Mutational analysis of a minibinder against a Xanthobacter DUF4326 domain-containing protein

Target sequence: MTASEHPAPEGGRPTRVQLSRAKGWKMPENAVKVDRSTRWGNHFRVLACEDGSFEVRRNMDELWNAPEAVAESREGAIAAAVDLFHEWAMGEFGRHFRSRVRSELRGKNLACWCKLGTPCHADVLLEIANRPVCEPITTHASEKTDEASI

Starting minibinder: SRVDEVIDRFRRRFRELLASEDAGLSPRAREIAEEFLERLAAQRRRARERFGEDYDQPLLIAVVAFAEEFIQRLAGSPFTRLLDEFIDRLFQ

The two are predicted to dock like this:
């Protein structure tokens, strides 16, 4: 096993960047897009319904089943989609995803279209990617605790 | 569409792996892999039904999440690398 130390991020703690189409705007050098044009996008989609409500859905093969969440406002649905993304990414089925996020997004600013200060899945990605690395301490040989975190 | 082309190429490779006796697949891994293919076909059909000509992006998003979950379900099998490559190719 290699004993690894990750380099300290330059310029402070990685943070969100808001993408812009404004004339003259340029992507910062240490930023990576995490919107839906990349594999890092939030796969919990918000769908506007004809009755004015909003549904949050993930899989197409469940279109005749109940949605993952329902909200009366777009903002509420967006927040729910971010919460669902958080639960998925931290859950059992997100283990491989977390590994890829840590290997590729660690130390990077993460760019998405969401307004700064509003709920965004990029905050979930920042948390996963930049979680401090912890090494097991050696207290007893053959300790069989498998409660590793991401 | 581009998403469909990526899915079709991936399905061919996935089926070749399923058919391979040299891969050493457990019965459980075969069952899960066959479930993946069946549900992938369902996702394509339903995306087209729901979104018509604009199905590409919704399908891409759903397939990525779907593939990520199956990487975990097929952990320890040769399918995990193939699924991970599939996700990358959806975005080139």
């Amino acid at each position: 096993m290699t004993a690894s130390e990750h380099p300290a991020p330059e310029g402070g703690r990685p943070t969100r960047v808001q993408l812009s189409r404004a004339k003259g705007w340029k992507m910062p050098e240490n930023a990576v897009k995490v919107d839906r044009s990349t594999r890092w996008g939030n796969h919990f989609r918000v769908l506007a319904c004809e009755d004015g409500s909003f549904e949050v859905r993930r899989n197409m093969d469940e279109l005749w089943n109940a949605p993952e969440a329902v909200a009366e406002s777009r903002e509420g649905a967006i927040a729910a989609a971010v919460d669902l993304f958080h639960e998925w990414a931290m859950g059992e089925f997100g283990r491989h995803f977390r590994s890829r996020v840590r290997s590729e997004l660690r130390g990077k600013n993460l760019a998405c279209w969401c307004k700064l200060g509003t709920p965004c899945h990029a905050d979930v990605l920042l948390e996963i990617a930049n979680r401090p690395v912890c090494e097991p301490i050696t207290t007893h040989a053959s300790e069989k605790t498998d409660e590793a975190s991401i | 569409s581009r998403v469909d082309e990526v899915i079709d190429r991936f399905r061919r490779r996935f089926r070749e792996l399923l058919a391979s006796e040299d891969a050493g697949l457990s019965p459980r891994a075969r069952e899960i892999a066959e479930e993946f293919l069946e549900r992938l076909a369902a996702q394509r059909r339903r995306a087209r039904e729901r979104f018509g000509e604009d199905y590409d992006q919704p399908l891409l998003i759903a397939v990525v999440a779907f593939a990520e979950e199956f990487i975990q379900r097929l952990a320890g099998s040769p399918f995990t690398r193939l699924l991970d490559e599939f996700i990358d190719r959806l975005f080139q």

All structures and binding outcomes described here came from computational prediction rather than measurement.

Trial 1. I71V and F91I were introduced into the starting design, the initial template. Binder I71 lay against target H96, and F91, in helix 4, rested on the target loop S37–R39. The variant underperformed severely in silico. No reliable binding geometry emerged, and the loss could not be assigned to either smaller side chain.

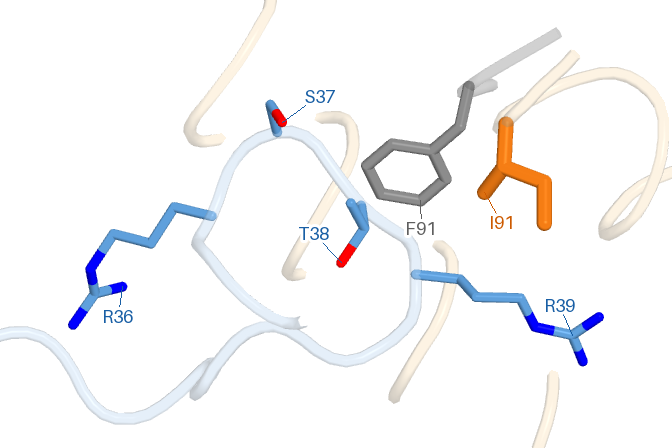
F91I beside target R36–R39, with the old side chain gray, the new one orange and target residues blue. Only one of the repeated predictions is pictured each time, with dashes for its possible hydrogen bonds; the discussion ignores those that don't recur across predictions.

Trial 2. E68Q was combined with F91Q. Binder E68, in helix 3, formed a salt bridge with target R39 and touched W88 and F97, while F91 covered S37–R39. The calculation strongly disfavored the pair. Q68 retained only F97, and Q91 hydrogen-bonded to the R39 backbone but lost S37. Removing either the charge or the aromatic ring could have been responsible.

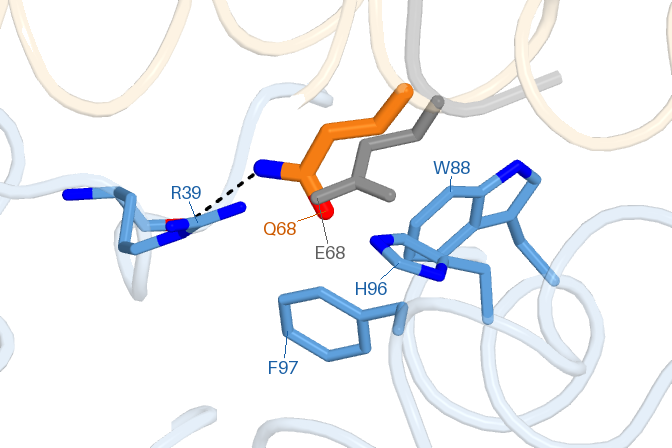
E68Q with target R39, W88, H96 and F97.

Trial 3. I87W and F91D replaced two helix 4 residues that both contacted target R39. This design underperformed the template by a wide margin in silico. Its placement on the target was uncertain, leaving crowding by tryptophan and loss of the phenyl ring as untested explanations.

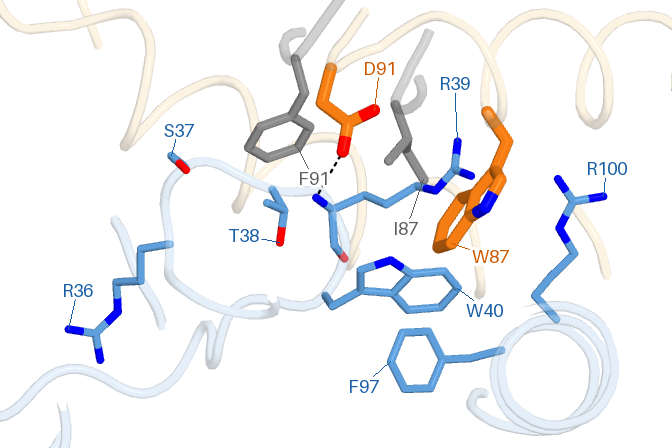
F91D and I87W near target R36–W40, F97 and R100.

Trial 4. I61M altered a helix 3 residue that touched target R36, H43 and R45. The calculation favored it, and it became the template. M61 kept R36 and H43 and exchanged R45 for G41 and N59, while binder E68 gained hydrogen bonds to target H96 and the F97 backbone. The flexible, unbranched methionine probably fitted this surface better, even though helix 2 lost a salt bridge to target D61.

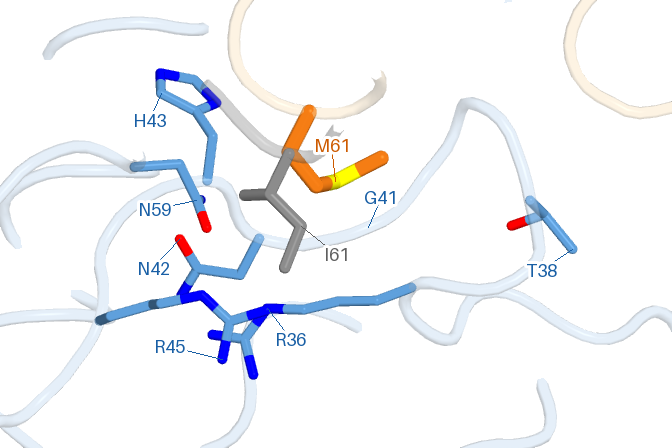
I61M among target R36, G41, H43, R45 and N59.

Trial 5. Q72E and D84E were tested together. Binder Q72 lay against target F93 and R95; D84 formed salt bridges with target R39 and R100 and a hydrogen bond with H96. The pair underperformed in silico. E72 gained a salt bridge to R95, but E84 lost the one to R39. The longer acid may have been poorly placed to engage both arginines, although its effect was not isolated.

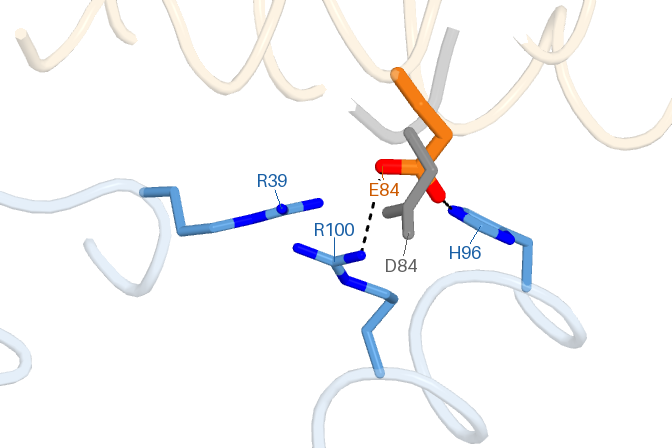
D84E with target R39, H96 and R100.

Trial 6. V64A and A65V modified adjacent helix 3 positions. Binder V64 only grazed target R39, and A65 touched H43. The variant outperformed the template in silico and replaced it, carrying both mutations forward along with I61M. A64 made no persistent contact, whereas V65 reached target W88 as well as H43. Added nonpolar packing against these rings was a plausible cause, but neither mutation was tested alone.

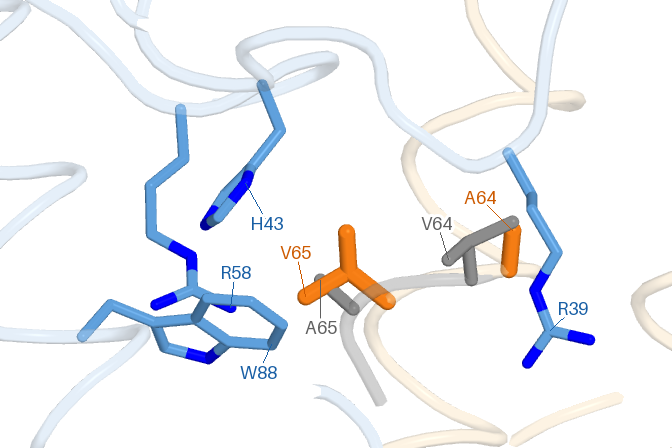
A65V and V64A near target R39, H43, R58 and W88.

Trial 7. E69M replaced a helix 3 glutamate that paired with target R58, hydrogen-bonded to W88 and touched F93. It was disfavored by the calculation. M69 preserved only the F93 contact, suggesting that nonpolar packing could not make up for the carboxylate's two polar interactions.

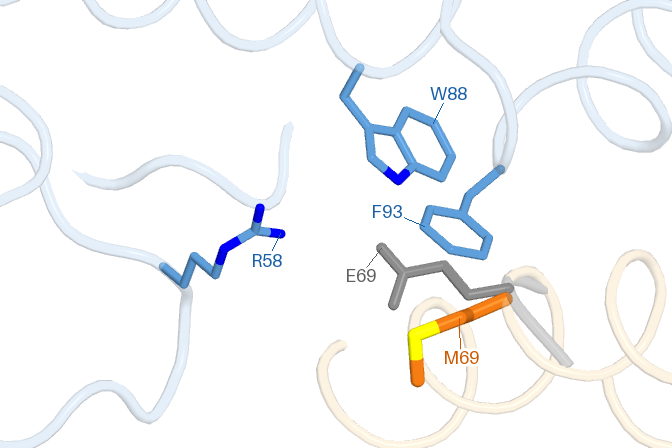
E69M with target R58, W88 and F93.

Trial 8. I87Q changed the helix 4 isoleucine resting on target R39. In silico, it underperformed markedly. Q87 still touched R39, although binder D84 lost contact with target H96 and binder L59 with target M60. These small shifts hardly explained so large a penalty; a polar amide may have suited the aliphatic part of the arginine poorly.

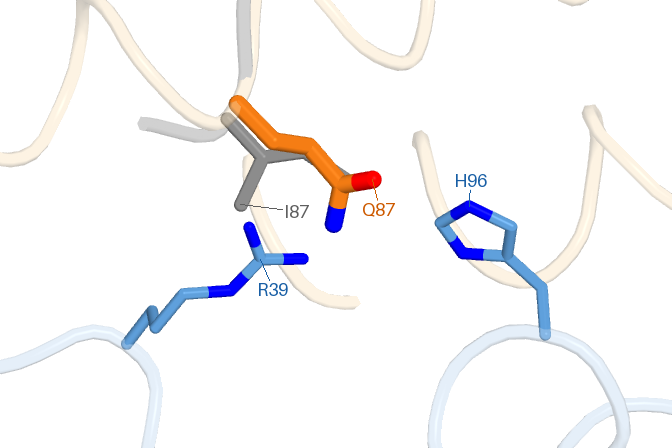
I87Q with target R39 and H96.

Trial 9. R50F accompanied F91S. Binder R50, in helix 2, hydrogen-bonded to the backbone of target M60 and D61, and F91 lay on S37–R39. The combination was heavily disfavored by the calculation. F50 merely brushed target E62, and S91 hydrogen-bonded to R39 but reached neither S37 nor T38. Weakened contacts at two separate sites probably contributed, in unknown proportions.

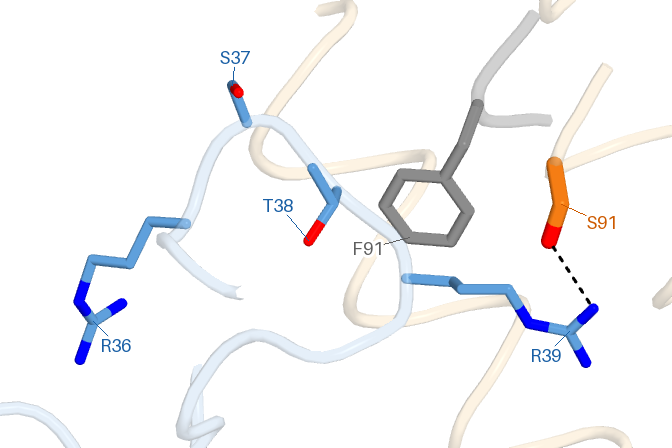
F91S beside target R36–R39.

Trial 10. I87F placed an aromatic ring where the binder's isoleucine contacted target R39. The mutation greatly underperformed in silico. F87 touched both R39 and H96, but nearby binder D84 lost its R39 salt bridge and its packing against H96 and R100. The ring apparently disturbed that network. Together with I87Q, this suggested that the site required both nonpolar character and a compact shape.

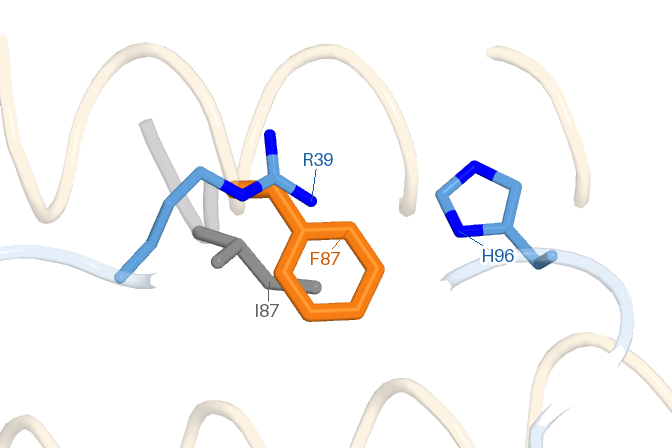
I87F with target R39 and H96.

Trial 11. A62P was paired with F91Q. Binder A62, in helix 3, contacted target N59 and M60, while F91 spanned S37–R39. The calculation strongly disfavored this design. P62 lost M60, Q91 lost S37 despite hydrogen-bonding to the R39 backbone, and binder R50 lost both of its hydrogen bonds to the target backbone. Proline may have distorted the helix, but the change at 91 could also have accounted for the result.

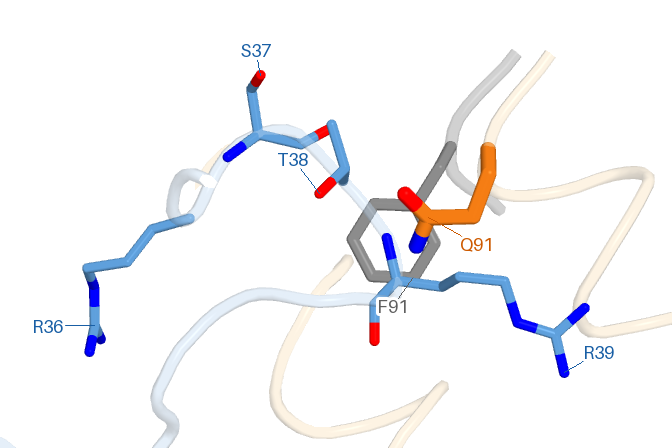
F91Q beside target R36–R39.

Trial 12. E69Y and I87K replaced the binder glutamate that engaged target R58, W88 and F93 and the isoleucine next to target R39. The double mutant underperformed drastically in silico. No dependable complex was predicted. Tyrosine could not supply the salt bridge, and lysine would have put a positive charge near an arginine, so either may have been harmful.

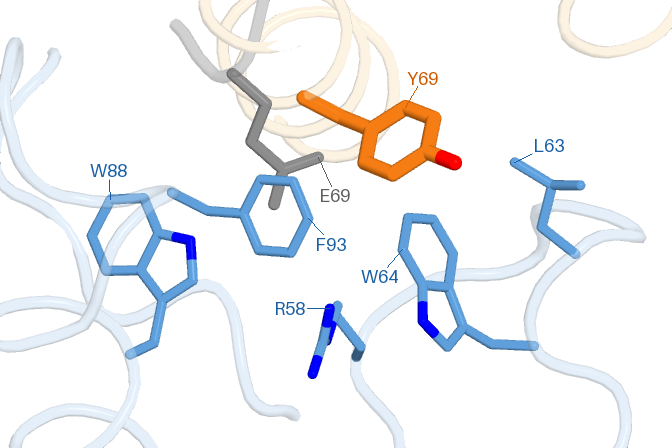
E69Y near target R58, L63, W64, W88 and F93.

Trial 13. F91R alone changed the binder ring that covered target S37–R39. It was sharply disfavored by the calculation. The binder could not be positioned with confidence, showing that one mutation here was enough to unsettle the predicted complex. Loss of the flat ring, perhaps compounded by repulsion from target R36 and R39, was the likely reason.

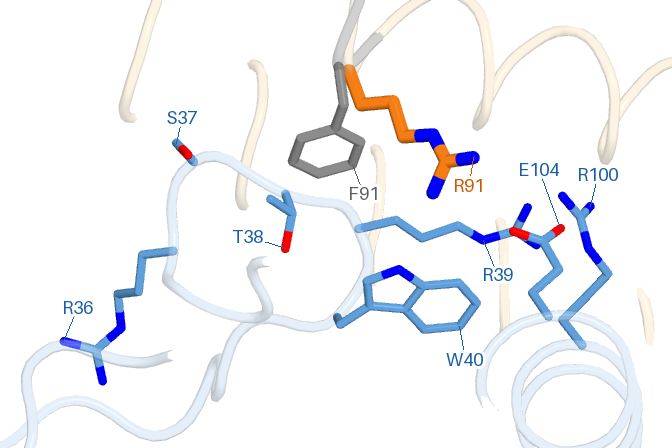
F91R near target R36–W40, R100 and E104.

Trial 14. E68D shortened the binder glutamate that paired with target R39, touched W88, H96 and F97, and hydrogen-bonded to H96 and the F97 backbone. It underperformed the template in silico. D68 kept the salt bridge and F97 packing but lost W88, H96 and both hydrogen bonds. Reach therefore seemed to matter even when charge was preserved.

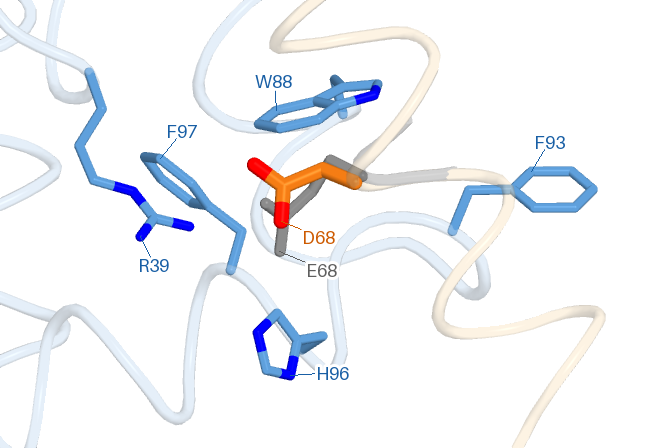
E68D with target R39, W88, F93, H96 and F97.

Trial 15. I71M and D84M were introduced together. Binder I71 contacted target H96, and D84 formed salt bridges with R39 and R100. The calculation disfavored the variant by a large margin. M71 still touched H96, whereas M84 had no lasting target contact. Loss of the two salt bridges was the more evident explanation, though I71M could not be excluded.

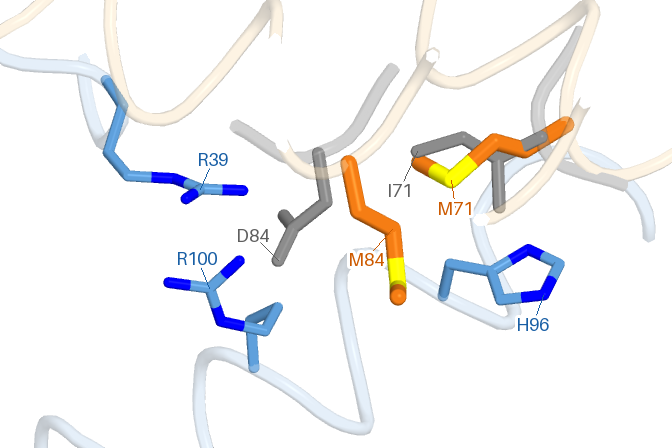
D84M and I71M near target R39, H96 and R100.

Trial 16. F91E put an acid in place of the binder ring lying on target S37–R39. In silico, the design underperformed severely. It yielded no trustworthy binding arrangement, despite offering a charge complementary to the nearby arginines. Since arginine had fared similarly, the missing ring probably mattered more than the sign of the charge.

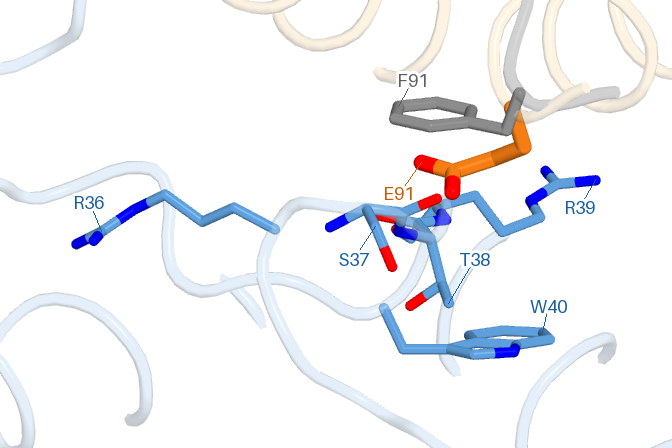
F91E, laid onto the template's pose, near target R36–W40.

Trial 17. F51L was combined with F91Q. Binder F51, in helix 2, made marginal contact with target M60, and F91 covered S37–R39. The pair was strongly disfavored by the calculation. L51 packed against M60, but Q91 lost S37 and binder R50 lost its hydrogen bonds to the target backbone. All three designs containing F91Q had fared poorly, implicating that mutation without isolating it.

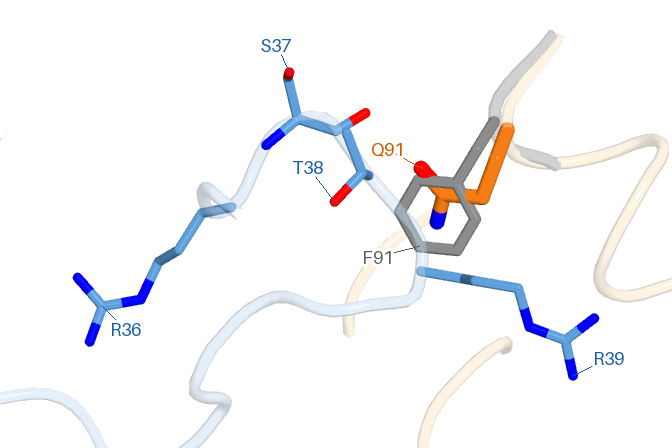
F91Q with target R36, S37, T38 and R39.

Trial 18. F91H substituted imidazole for the binder's phenyl ring on target S37–R39. It underperformed in silico, though less severely than the other variants at this position. H91 touched T38 and R39 and hydrogen-bonded to the T38 backbone but lost S37, while binder M61 lost target G41 and H43. A smaller, more polar ring may have preserved part of phenylalanine's packing.

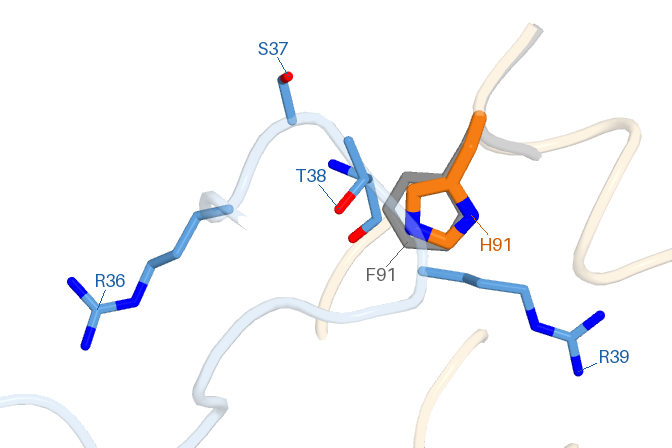
F91H beside target R36–R39.

The best design overall was the trial 6 template, carrying I61M, V64A and A65V. It far outperformed the starting design in silico, and its interface was predicted with confidence.

Final minibinder: SRVDEVIDRFRRRFRELLASEDAGLSPRAREIAEEFLERLAAQRRRARERFGEDYDQPLLMAVAVFAEEFIQRLAGSPFTRLLDEFIDRLFQ

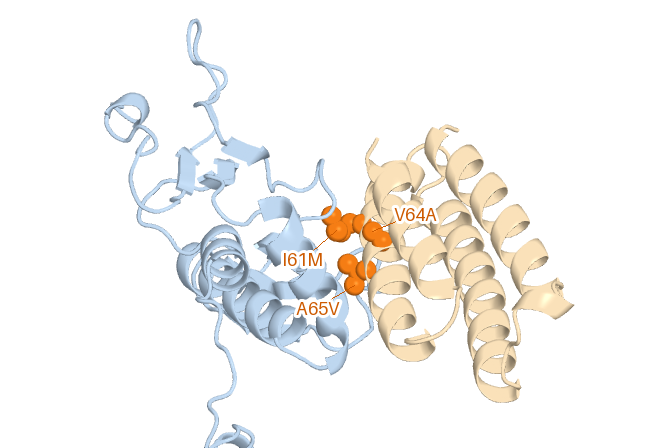
The final complex, with the target pale blue, the binder pale orange and side chains that differ from the start shown as orange spheres.

The predictions favored a binder that surrounded target R39 with both acidic and nonpolar side chains. In helix 4, this meant phenylalanine at 91 on the S37–R39 loop, a compact hydrophobic isoleucine at 87, and aspartates at 84 and 88 pairing with R39 and R100, although 88 was never varied and 84 only alongside other mutations. In helix 3, they favored glutamate at 68, long enough to reach target H96 and W88, and glutamate at 69 for R58 and W88. The gains came from methionine at 61, beside target G41, H43 and N59, and from valine at 65, against H43 and W88, together with alanine at 64. The calculation argued against replacing F91, especially with a charged residue, making 87 polar or bulky, and shortening E68 or neutralizing E69. New salt bridges and hydrogen bonds did not rescue designs that gave up these features.